Editing an antibody Fv against a DUF2249 domain-containing protein

The target was a DUF2249 domain-containing protein from Alphaproteobacteria.

Target sequence: MSSEVPGSSWQDADGLHVDTRGLHPPDPMVAILWHIGRPGQFGPITAYFDRNPIFLLPELEELGWRYEYAMCEPDGVRLILRAAT

Starting heavy (HC) and light (LC) variable domains, each numbered sequentially: VH: EVQLVESGGGLVQPGGSLRLSCAASGFTLGWFSTNWVRQAPGKGLEWVGEIKHIFRSNTTHYAESVKGRFTISRDDSKNSLYLQMNSLKTEDTAVYYCARDDRGYDPSDEGDEDYNPWGQGTTVTVSS VL: DIVMTQTPLSLSVTPGQPASISCKSSQSLLNKFGVTALNWVLQKPGQSPQRLIYEASYRDSGVPDRFSGSGSGTDFTLKISRVEAEDVGVYYCMQSYKLLTFGQGTKLEIK

Structure prediction before any mutation:
């Protein structure tokens, strides 16, 4: 895994945050898939998008990850991602 | 710039073996699923097989016509995909393409007008 | 396997006239997230394939707006509002719902 993964991330009491806003495709997808694929990562992950990532959602489900919307506004969408138990 | 370049095609006798390569540049190959697709002379496109990205454990799947004879692998250190073809038959004669699987990807944001997830192809001829 | 059926298998079109290609799948390509996994691919003479349309109706970057895709579920259409000489080639529908499968192709020619 490369440290060159797109976007930015940080950790706080709510877990990992992954910000994909301002990235061009396919980088939002790459950022999310890279983070959820890290060993020991089960969420919660707060993911920030410029738009609803409807093409990514089937990939998340195939990987056994669930999502819920935390915010859905004209200028951004925020999802909470968790590995299925 | 995203590019896929196939190589390793050639003339081989029935029953022979050949290994095709697909070199990727402009992206990390292991972060995407990748497909092999072939086209026999004068025919349409036919799916050959796939390798899933590393987050799906690099699982492979094959068309029934090649299962047991063809093997897909990926070398992350070379950012390259391989198709090992064994026990070749005349019906395996085709141009072979690798193609990045863009599922999970939304190109509506904008993108390179020259972007094409398909390589240029490499020709395999199986003939006595 | 999901079977993809294209009609017609060939078209001969006068320049400037419209063209329409039908593609039918043996099962629905609409997933529960609202994504329809139907793509249109063009192979121009002597070239590798290139994607024109994804998710049934969205044009790839750089694809002229005379190309439009429509349809849902199992029935899909690619339309070219005014055919140009550069549009010559073979058009394939391709499903990406599961393991990839292709239609037979539709050869577009200028008459």
């Amino acid at each position: 895994m490369s440290s060159e993964v797109p976007g930015s991330s940080w950790q706080d009491a709510d877990g990992l945050h992954v910000d994909t806003r301002g990235l061009h495709p396919p980088d939002p997808m790459v950022a999310i898939l890279w983070h959820i694929g890290r060993p020991g990562q089960f969420g919660p992950i707060t993911a920030y998008f410029d738009r609803n990532p409807i093409f990514l959602l089937p990939e998340l489900e195939e990987l056994g990850w669930r999502y819920e919307y935390a915010m859905c506004e004209p200028d951004g969408v925020r999802l909470i991602l968790r590995a299925a138990t | 710039e995203v590019q896929l370049v196939e190589s390793g095609g050639g003339l081989v006798q029935p029953g022979g073996s050949l290994r095709l390569s697909c070199a990727a540049s402009g992206f990390t190959l292991g972060w995407f699923s990748t497909n092999w697709v072939r086209q026999a002379p004068g025919k349409g496109l036919e799916w050959v097989g796939e390798i899933k990205h590393i987050f799906r454990s690099n699982t492979t799947h094959y068309a029934e016509s090649v299962k047991g004879r063809f093997t897909i692998s990926r070398d992350d250190s070379k950012n390259s995909l391989y198709l090992q073809m064994n026990s070749l038959k005349t019906e395996d004669t085709a141009v072979y393409y690798c193609a990045r699987d863009d599922r999970g990807y939304d190109p509506s944001d904008e993108g390179d007008e020259d972007y094409n997830p398909w390589g240029q192809g490499t020709t395999v001829t199986v003939s006595s | 396997d999901i079977v993809m059926t294209q009609t017609p298998l060939s078209l001969s079109v006068t320049p400037g006239q419209p063209a329409s290609i039908s593609c039918k799948s043996s099962q629905s390509l609409l997933n529960k997230f609202g994504v329809t996994a139907l793509n249109w691919v063009l192979q121009k003479p002597g070239q590798s394939p290139q994607r024109l349309i994804y998710e049934a109706s969205y044009r790839d970057s750089g694809v002229p707006d005379r190309f439009s895709g429509s349809g849902s579920g199992t029935d899909f259409t690619l339309k070219i509002s005014r055919v140009e000489a550069e549009d010559v080639g073979v058009y394939y529908c391709m499903q990406s719902y599961k393991l990839l499968t292709f239609g037979q192709g539709t050869k577009l020619e200028i008459k």

Nothing here was measured; every structure and outcome was a computed prediction.

Round 1. The starting design served as the baseline for HC D106F + LC F33I. HC D106, in CDR-H3, lay against target F55, while LC F33, in CDR-L1, covered target L57, P58, E61 and Y67. With these edits, the binder's predicted hold loosened greatly. The complex could not be modelled reliably, leaving no contacts to explain the loss.

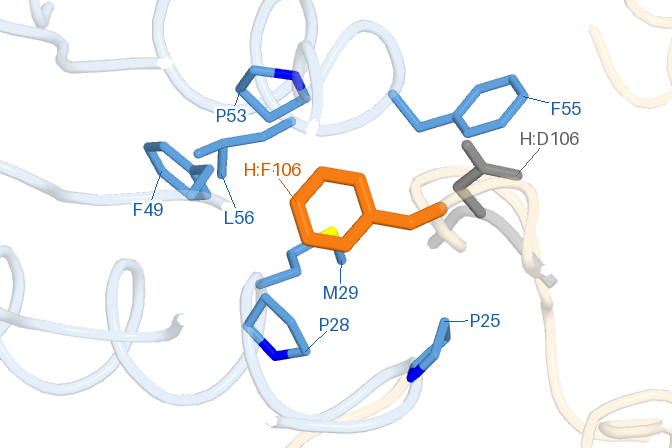
HC D106F near target P28, M29, F49 and F55, with the old side chain gray, the new one orange and target residues blue. Each close-up shows one of several predicted models, with close polar atoms joined by dashes; only those that persist from model to model count as bonds in the text.

Round 2. HC W31S + LC F33E replaced the CDR-H1 tryptophan resting on target V30 and W34, and the phenylalanine beside target P58 and E61. Predicted recognition was far poorer than in the baseline. No dependable pose emerged. Losing aromatic surface may have hurt, as may placing an acid near target E61.

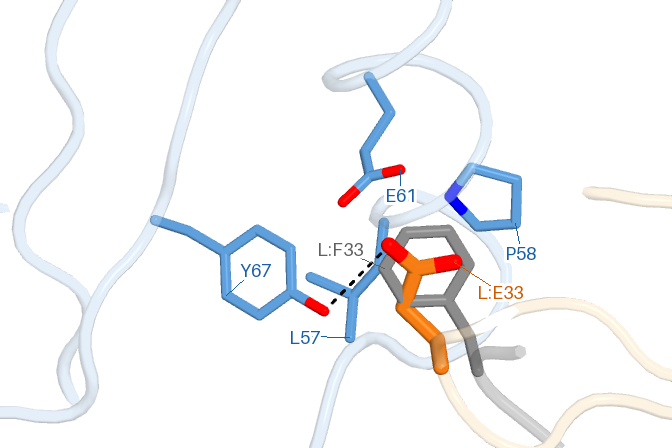
LC F33E beside target L57, P58, E61 and Y67.

Round 3. HC P107Q + LC V35I changed a CDR-H3 proline with no steady target contact and a CDR-L1 valine touching target I54 and F55. Grafting them onto the baseline improved its modelled grip, and both were carried forward. LC I35 kept the same partners, HC Q107 grazed target P25, and HC F55 reached target V30. The larger isoleucine may have filled its hydrophobic site better, or removing proline may have relaxed the loop.

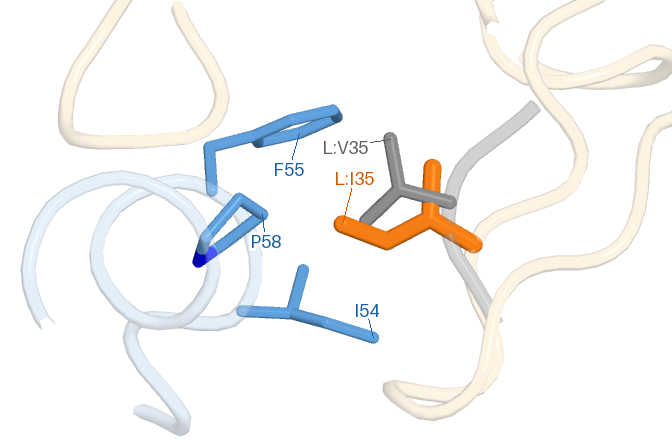
LC V35I against target I54, F55 and P58.

Round 4. HC G104I + LC F33I altered a CDR-H3 glycine that brushed target M29 and F55, along with the ring covering target L57, P58, E61 and Y67. Against the baseline, the variant was predicted to bind far more weakly. Its placement was uncertain. Sharing LC F33I with round 1 cast suspicion on that edit without isolating it.

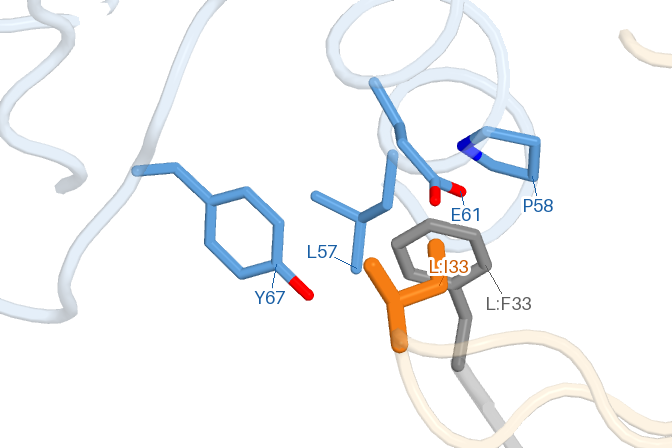
LC F33I beside target L57, P58, E61 and Y67.

Round 5. HC F55I+Y105P replaced a CDR-H2 phenylalanine lying on target V30, L33 and W34, and a CDR-H3 tyrosine skimming target P25 and F55. The change sharply decreased predicted affinity. No trustworthy pose was available to show why, although isoleucine offers no flat ring and proline restricts the backbone.

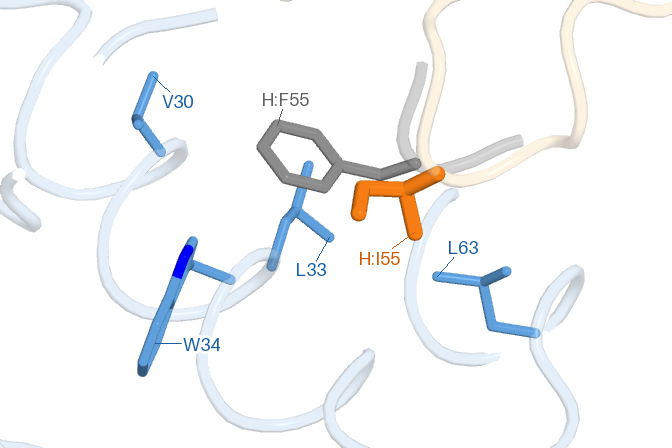
HC F55I near target V30, L33, W34 and L63.

Round 6. HC D106L+S108P edited CDR-H3, where the aspartate lightly touched target P25, R51 and F55 and the serine had no steady partner. The variant was predicted to bind more avidly than the baseline, and replaced it. In a shifted pose, HC P108 settled on target I54 and F55, while HC L106 only grazed target P25 and F55. HC H53 and R56 lost their polar links to target E59. Added nonpolar contact, perhaps with a stiffer loop, seemed to outweigh those losses.

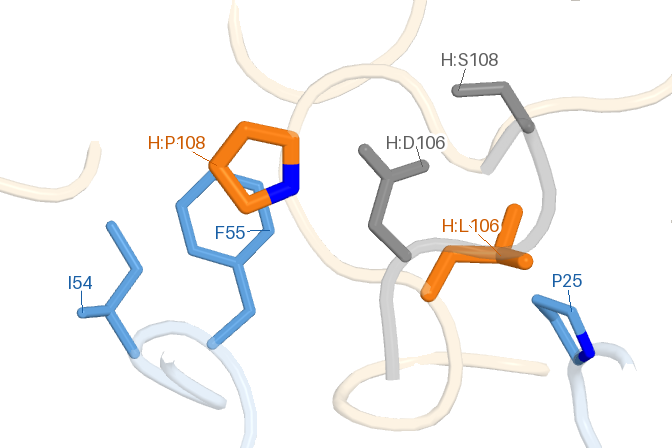
HC D106L+S108P near target P25, I54 and F55, with the old binder laid onto the new pose.

Round 7. HC Q107W+E110D also fell within CDR-H3. The glutamine now touched target P53 and F55 and hydrogen-bonded to the backbone of target I54 and F55; the glutamate touched target P25 and formed a salt bridge with target R51. With these edits, the predicted hold was essentially unchanged, and the baseline stayed. HC W107 lay against target D50 and R51, while the shorter HC D110 had no steady contact. Gains elsewhere, including a hydrogen bond from HC H53 to target E59, may have compensated.

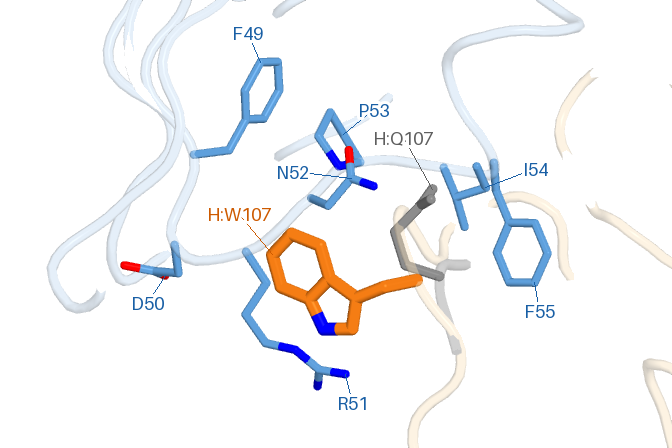
HC Q107W along target residues F49 to F55.

Round 8. HC Y105G+Q107P removed a tyrosine now spread over target P26, M29, V30 and L33, and the glutamine bonded to the target backbone at I54 and F55. Modelled recognition was poorer than in the baseline. The pose moved, with HC G105 making backbone hydrogen bonds to target F55 and L56. HC P107 bonded to target R51 and met target I54 and F55, which HC P108 released. The new bonds apparently did not repay the lost side-chain contacts.

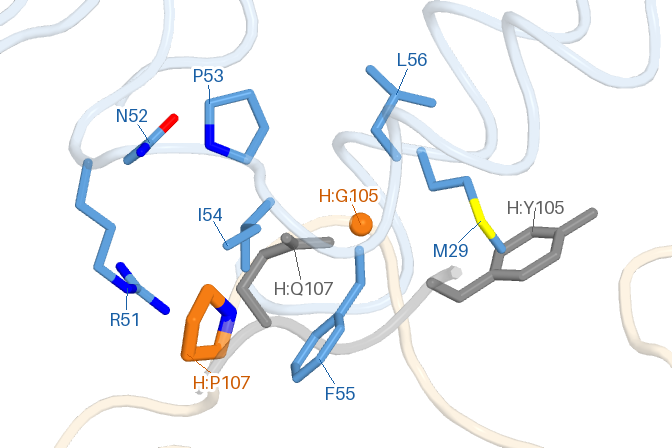
HC Y105G+Q107P near target M29, R51, I54, F55 and L56.

Round 9. HC F55L+G104Q changed the ring contacting target L33, W34 and G37, and the glycine brushing target M29, F55, L56 and E59. Adding these edits to the baseline loosened its predicted grip. HC L55 touched target L33, G37 and L63 but missed W34, and HC Q104 found no steady partner. Losing an aromatic pairing with target W34 was a plausible cost, consistent with round 5.

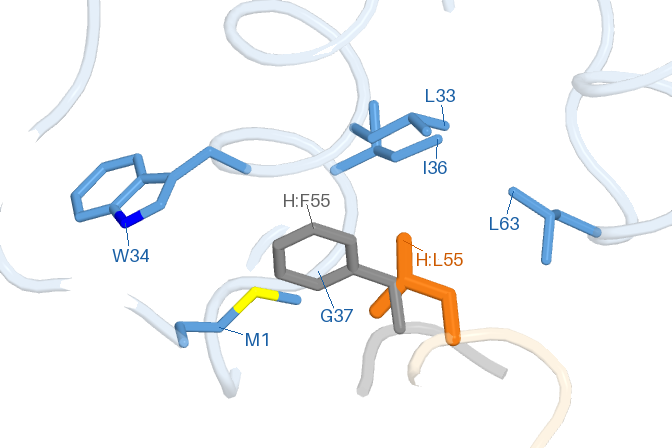
HC F55L among target L33, W34, G37 and L63.

Round 10. HC R56E + LC F33E replaced the CDR-H2 arginine that formed a salt bridge with target E62 and touched target L63, and the ring beside target P58 and E61. Compared with the baseline, computed binding was far weaker. The binder could not be placed with confidence. Both edits put negative charge near an acidic stretch of target helix, so repulsion was a reasonable inference.

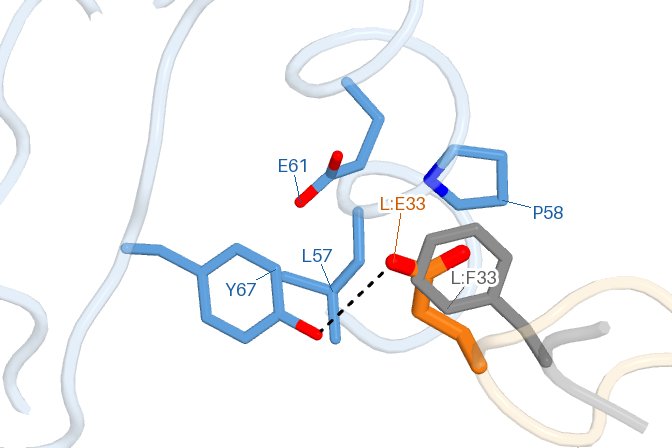
LC F33E with target L57, P58, E61 and Y67.

Round 11. HC G104L+Y105K changed the glycine skimming target M29, F55, L56 and E59, and the tyrosine covering target P26, M29, V30 and L33. The change increased predicted affinity, and this variant became the baseline. The pose shifted: HC L104 took over target P26 and M29, HC K105 lay along target P25 and F55, and HC R56 regained a salt bridge to target E59. Leucine may have assumed the tyrosine's hydrophobic role while lysine's long aliphatic stem covered neighbouring surface, although neither edit was tested alone.

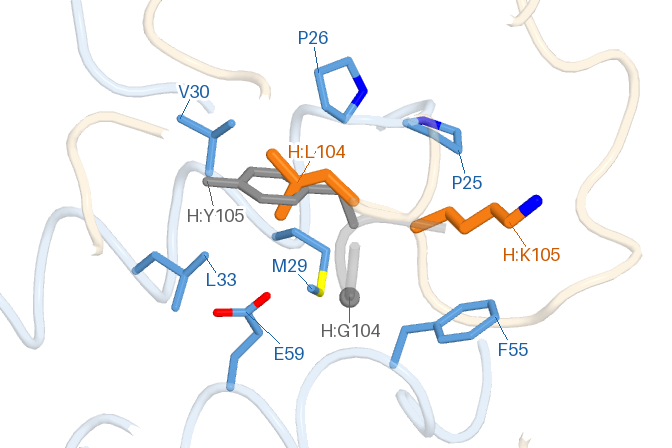
HC G104L+Y105K near target P25, P26, M29 and F55.

Round 12. HC K105Q+Q107D replaced the lysine on target P25 and F55, and the glutamine that now touched target R51 and I54 and hydrogen-bonded to the backbone of target N52. The variant was expected to bind less avidly than the baseline. HC Q105 kept the lysine's partners. HC D107 formed a salt bridge with target R51, but HC D109 lost its own. The loop seemed merely to have traded one bridge for another while giving up a hydrogen bond.

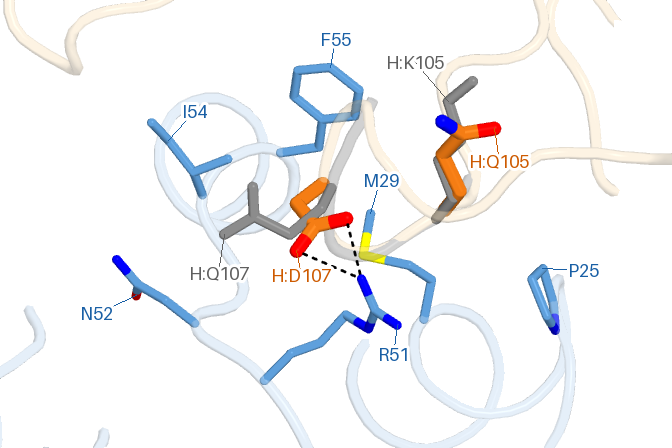
HC K105Q+Q107D near target P25, R51, N52, I54 and F55.

Round 13. HC R103Y + LC K32R altered a CDR-H3 arginine resting on target F55 and a CDR-L1 lysine paired with target E61. With these edits, the modelled hold loosened. LC R32 preserved the salt bridge, but HC Y103 only grazed target M29, F55 and E59, and both HC Q107 and LC I35 lost target I54. Looser packing around target I54 and F55 was the likely cause.

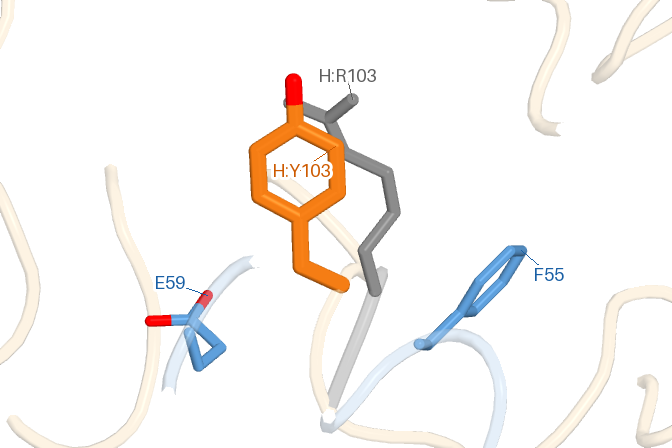
HC R103Y beside target F55 and E59.

Round 14. HC F32V+R103V shortened a CDR-H1 residue touching target P26 and the arginine on target F55. Predicted recognition was much poorer than in the baseline. HC V32 still met target P26, but HC V103 had no steady contact, and HC L104, K105 and L106 lost target M29, P25 and P28, respectively. The short, branched valines may have disturbed how CDR-H3 sat on the target.

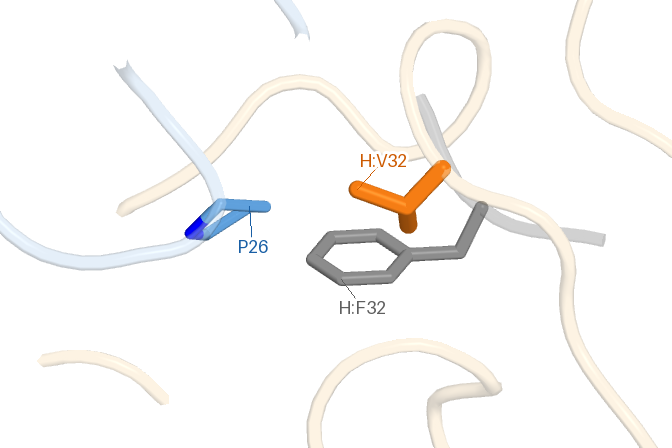
HC F32V against target P26.

Round 15. HC K105M+L106E changed the lysine on target P25 and F55, and a leucine now nestled among target P28, M29, F49 and P53, its backbone hydrogen-bonded to that of target I54 and F55. Grafting the pair onto the baseline loosened its computed grip. HC M105 touched target P25 and P26, HC E106 merely brushed target M29 and F55, and HC Q107 lost target R51, N52 and I54. A carboxylate was probably too costly to bury in the leucine's hydrophobic site.

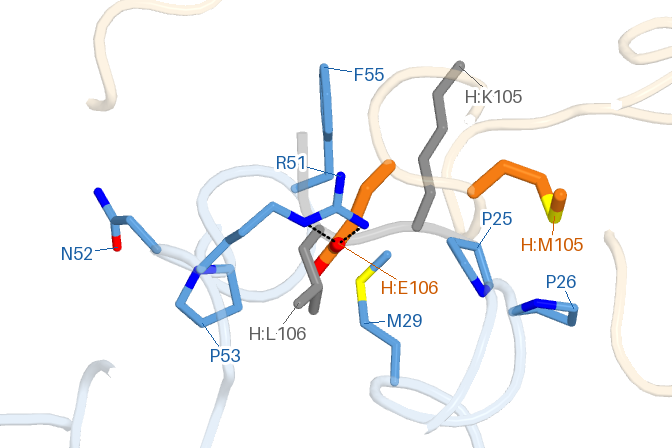
HC K105M+L106E near target P25, P26, M29, P53 and F55.

Round 16. HC K105A+Q107E replaced the same lysine, on target P25 and F55, and the glutamine engaging target R51, N52 and I54. Set against the baseline, the variant was predicted to bind more weakly. HC A105 kept only target P25, and HC R103 lost target F55. HC E107 formed a salt bridge with target R51 as HC D109 lost its own, again suggesting that the acids competed for one arginine.

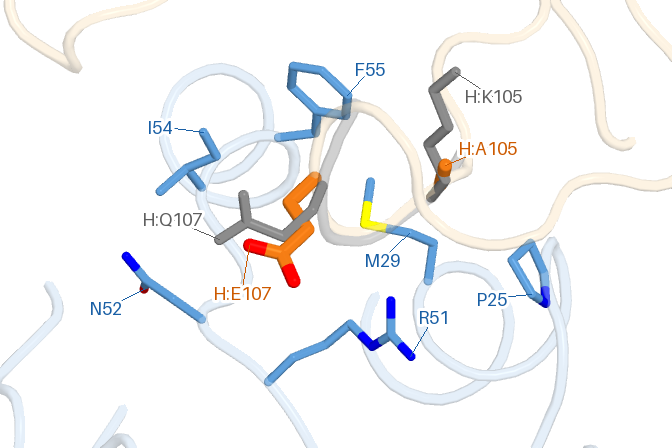
HC K105A+Q107E near target P25, R51, N52, I54 and F55.

The best design overall came from round 11 and carried HC G104L+Y105K+D106L+P107Q+S108P with LC V35I. Its predicted binding was far better than that of the starting design, and its interface was modelled with moderate confidence.

Final sequence: VH: EVQLVESGGGLVQPGGSLRLSCAASGFTLGWFSTNWVRQAPGKGLEWVGEIKHIFRSNTTHYAESVKGRFTISRDDSKNSLYLQMNSLKTEDTAVYYCARDDRLKLQPDEGDEDYNPWGQGTTVTVSS VL: DIVMTQTPLSLSVTPGQPASISCKSSQSLLNKFGITALNWVLQKPGQSPQRLIYEASYRDSGVPDRFSGSGSGTDFTLKISRVEAEDVGVYYCMQSYKLLTFGQGTKLEIK

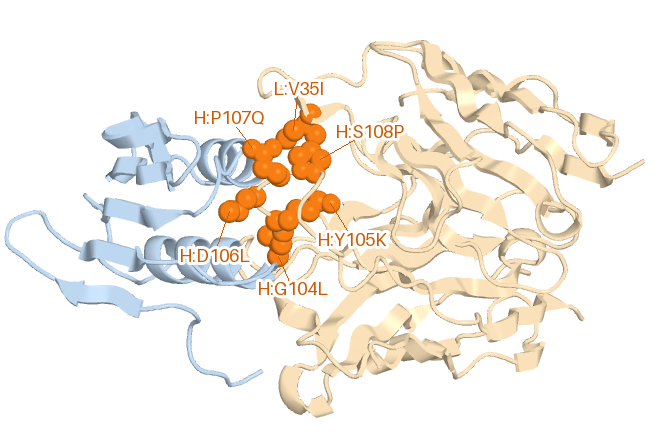
The final complex, with the target pale blue, the binder pale orange and side chains that differ from the start as orange spheres.

The predictions favored a CDR-H3 that presented nonpolar surface to the target's P25–M29 and P53–F55 stretches: leucines at HC 104 and 106, proline at HC 108, and long arginine and lysine side chains at HC 103 and 105, supported by isoleucine at LC 35. At HC 107 they favored a neutral glutamine able to bond to the target backbone, though a variant with tryptophan fared about equally in an earlier baseline. Around this loop, the favored design kept aromatic rings at HC 31, 32 and 55 against target P26, V30, L33 and W34, and at LC 33 against target L57 and P58. Its charges were complementary, with HC R56 facing target E59 and E62, LC K32 facing target E61, and HC D109 facing target R51.

The predictions disfavored variants that removed those rings, replaced HC R103, or put acids at HC 56, 106 or 107 or at LC 33. Because every edit came with a partner, each preference for a single position remained an inference.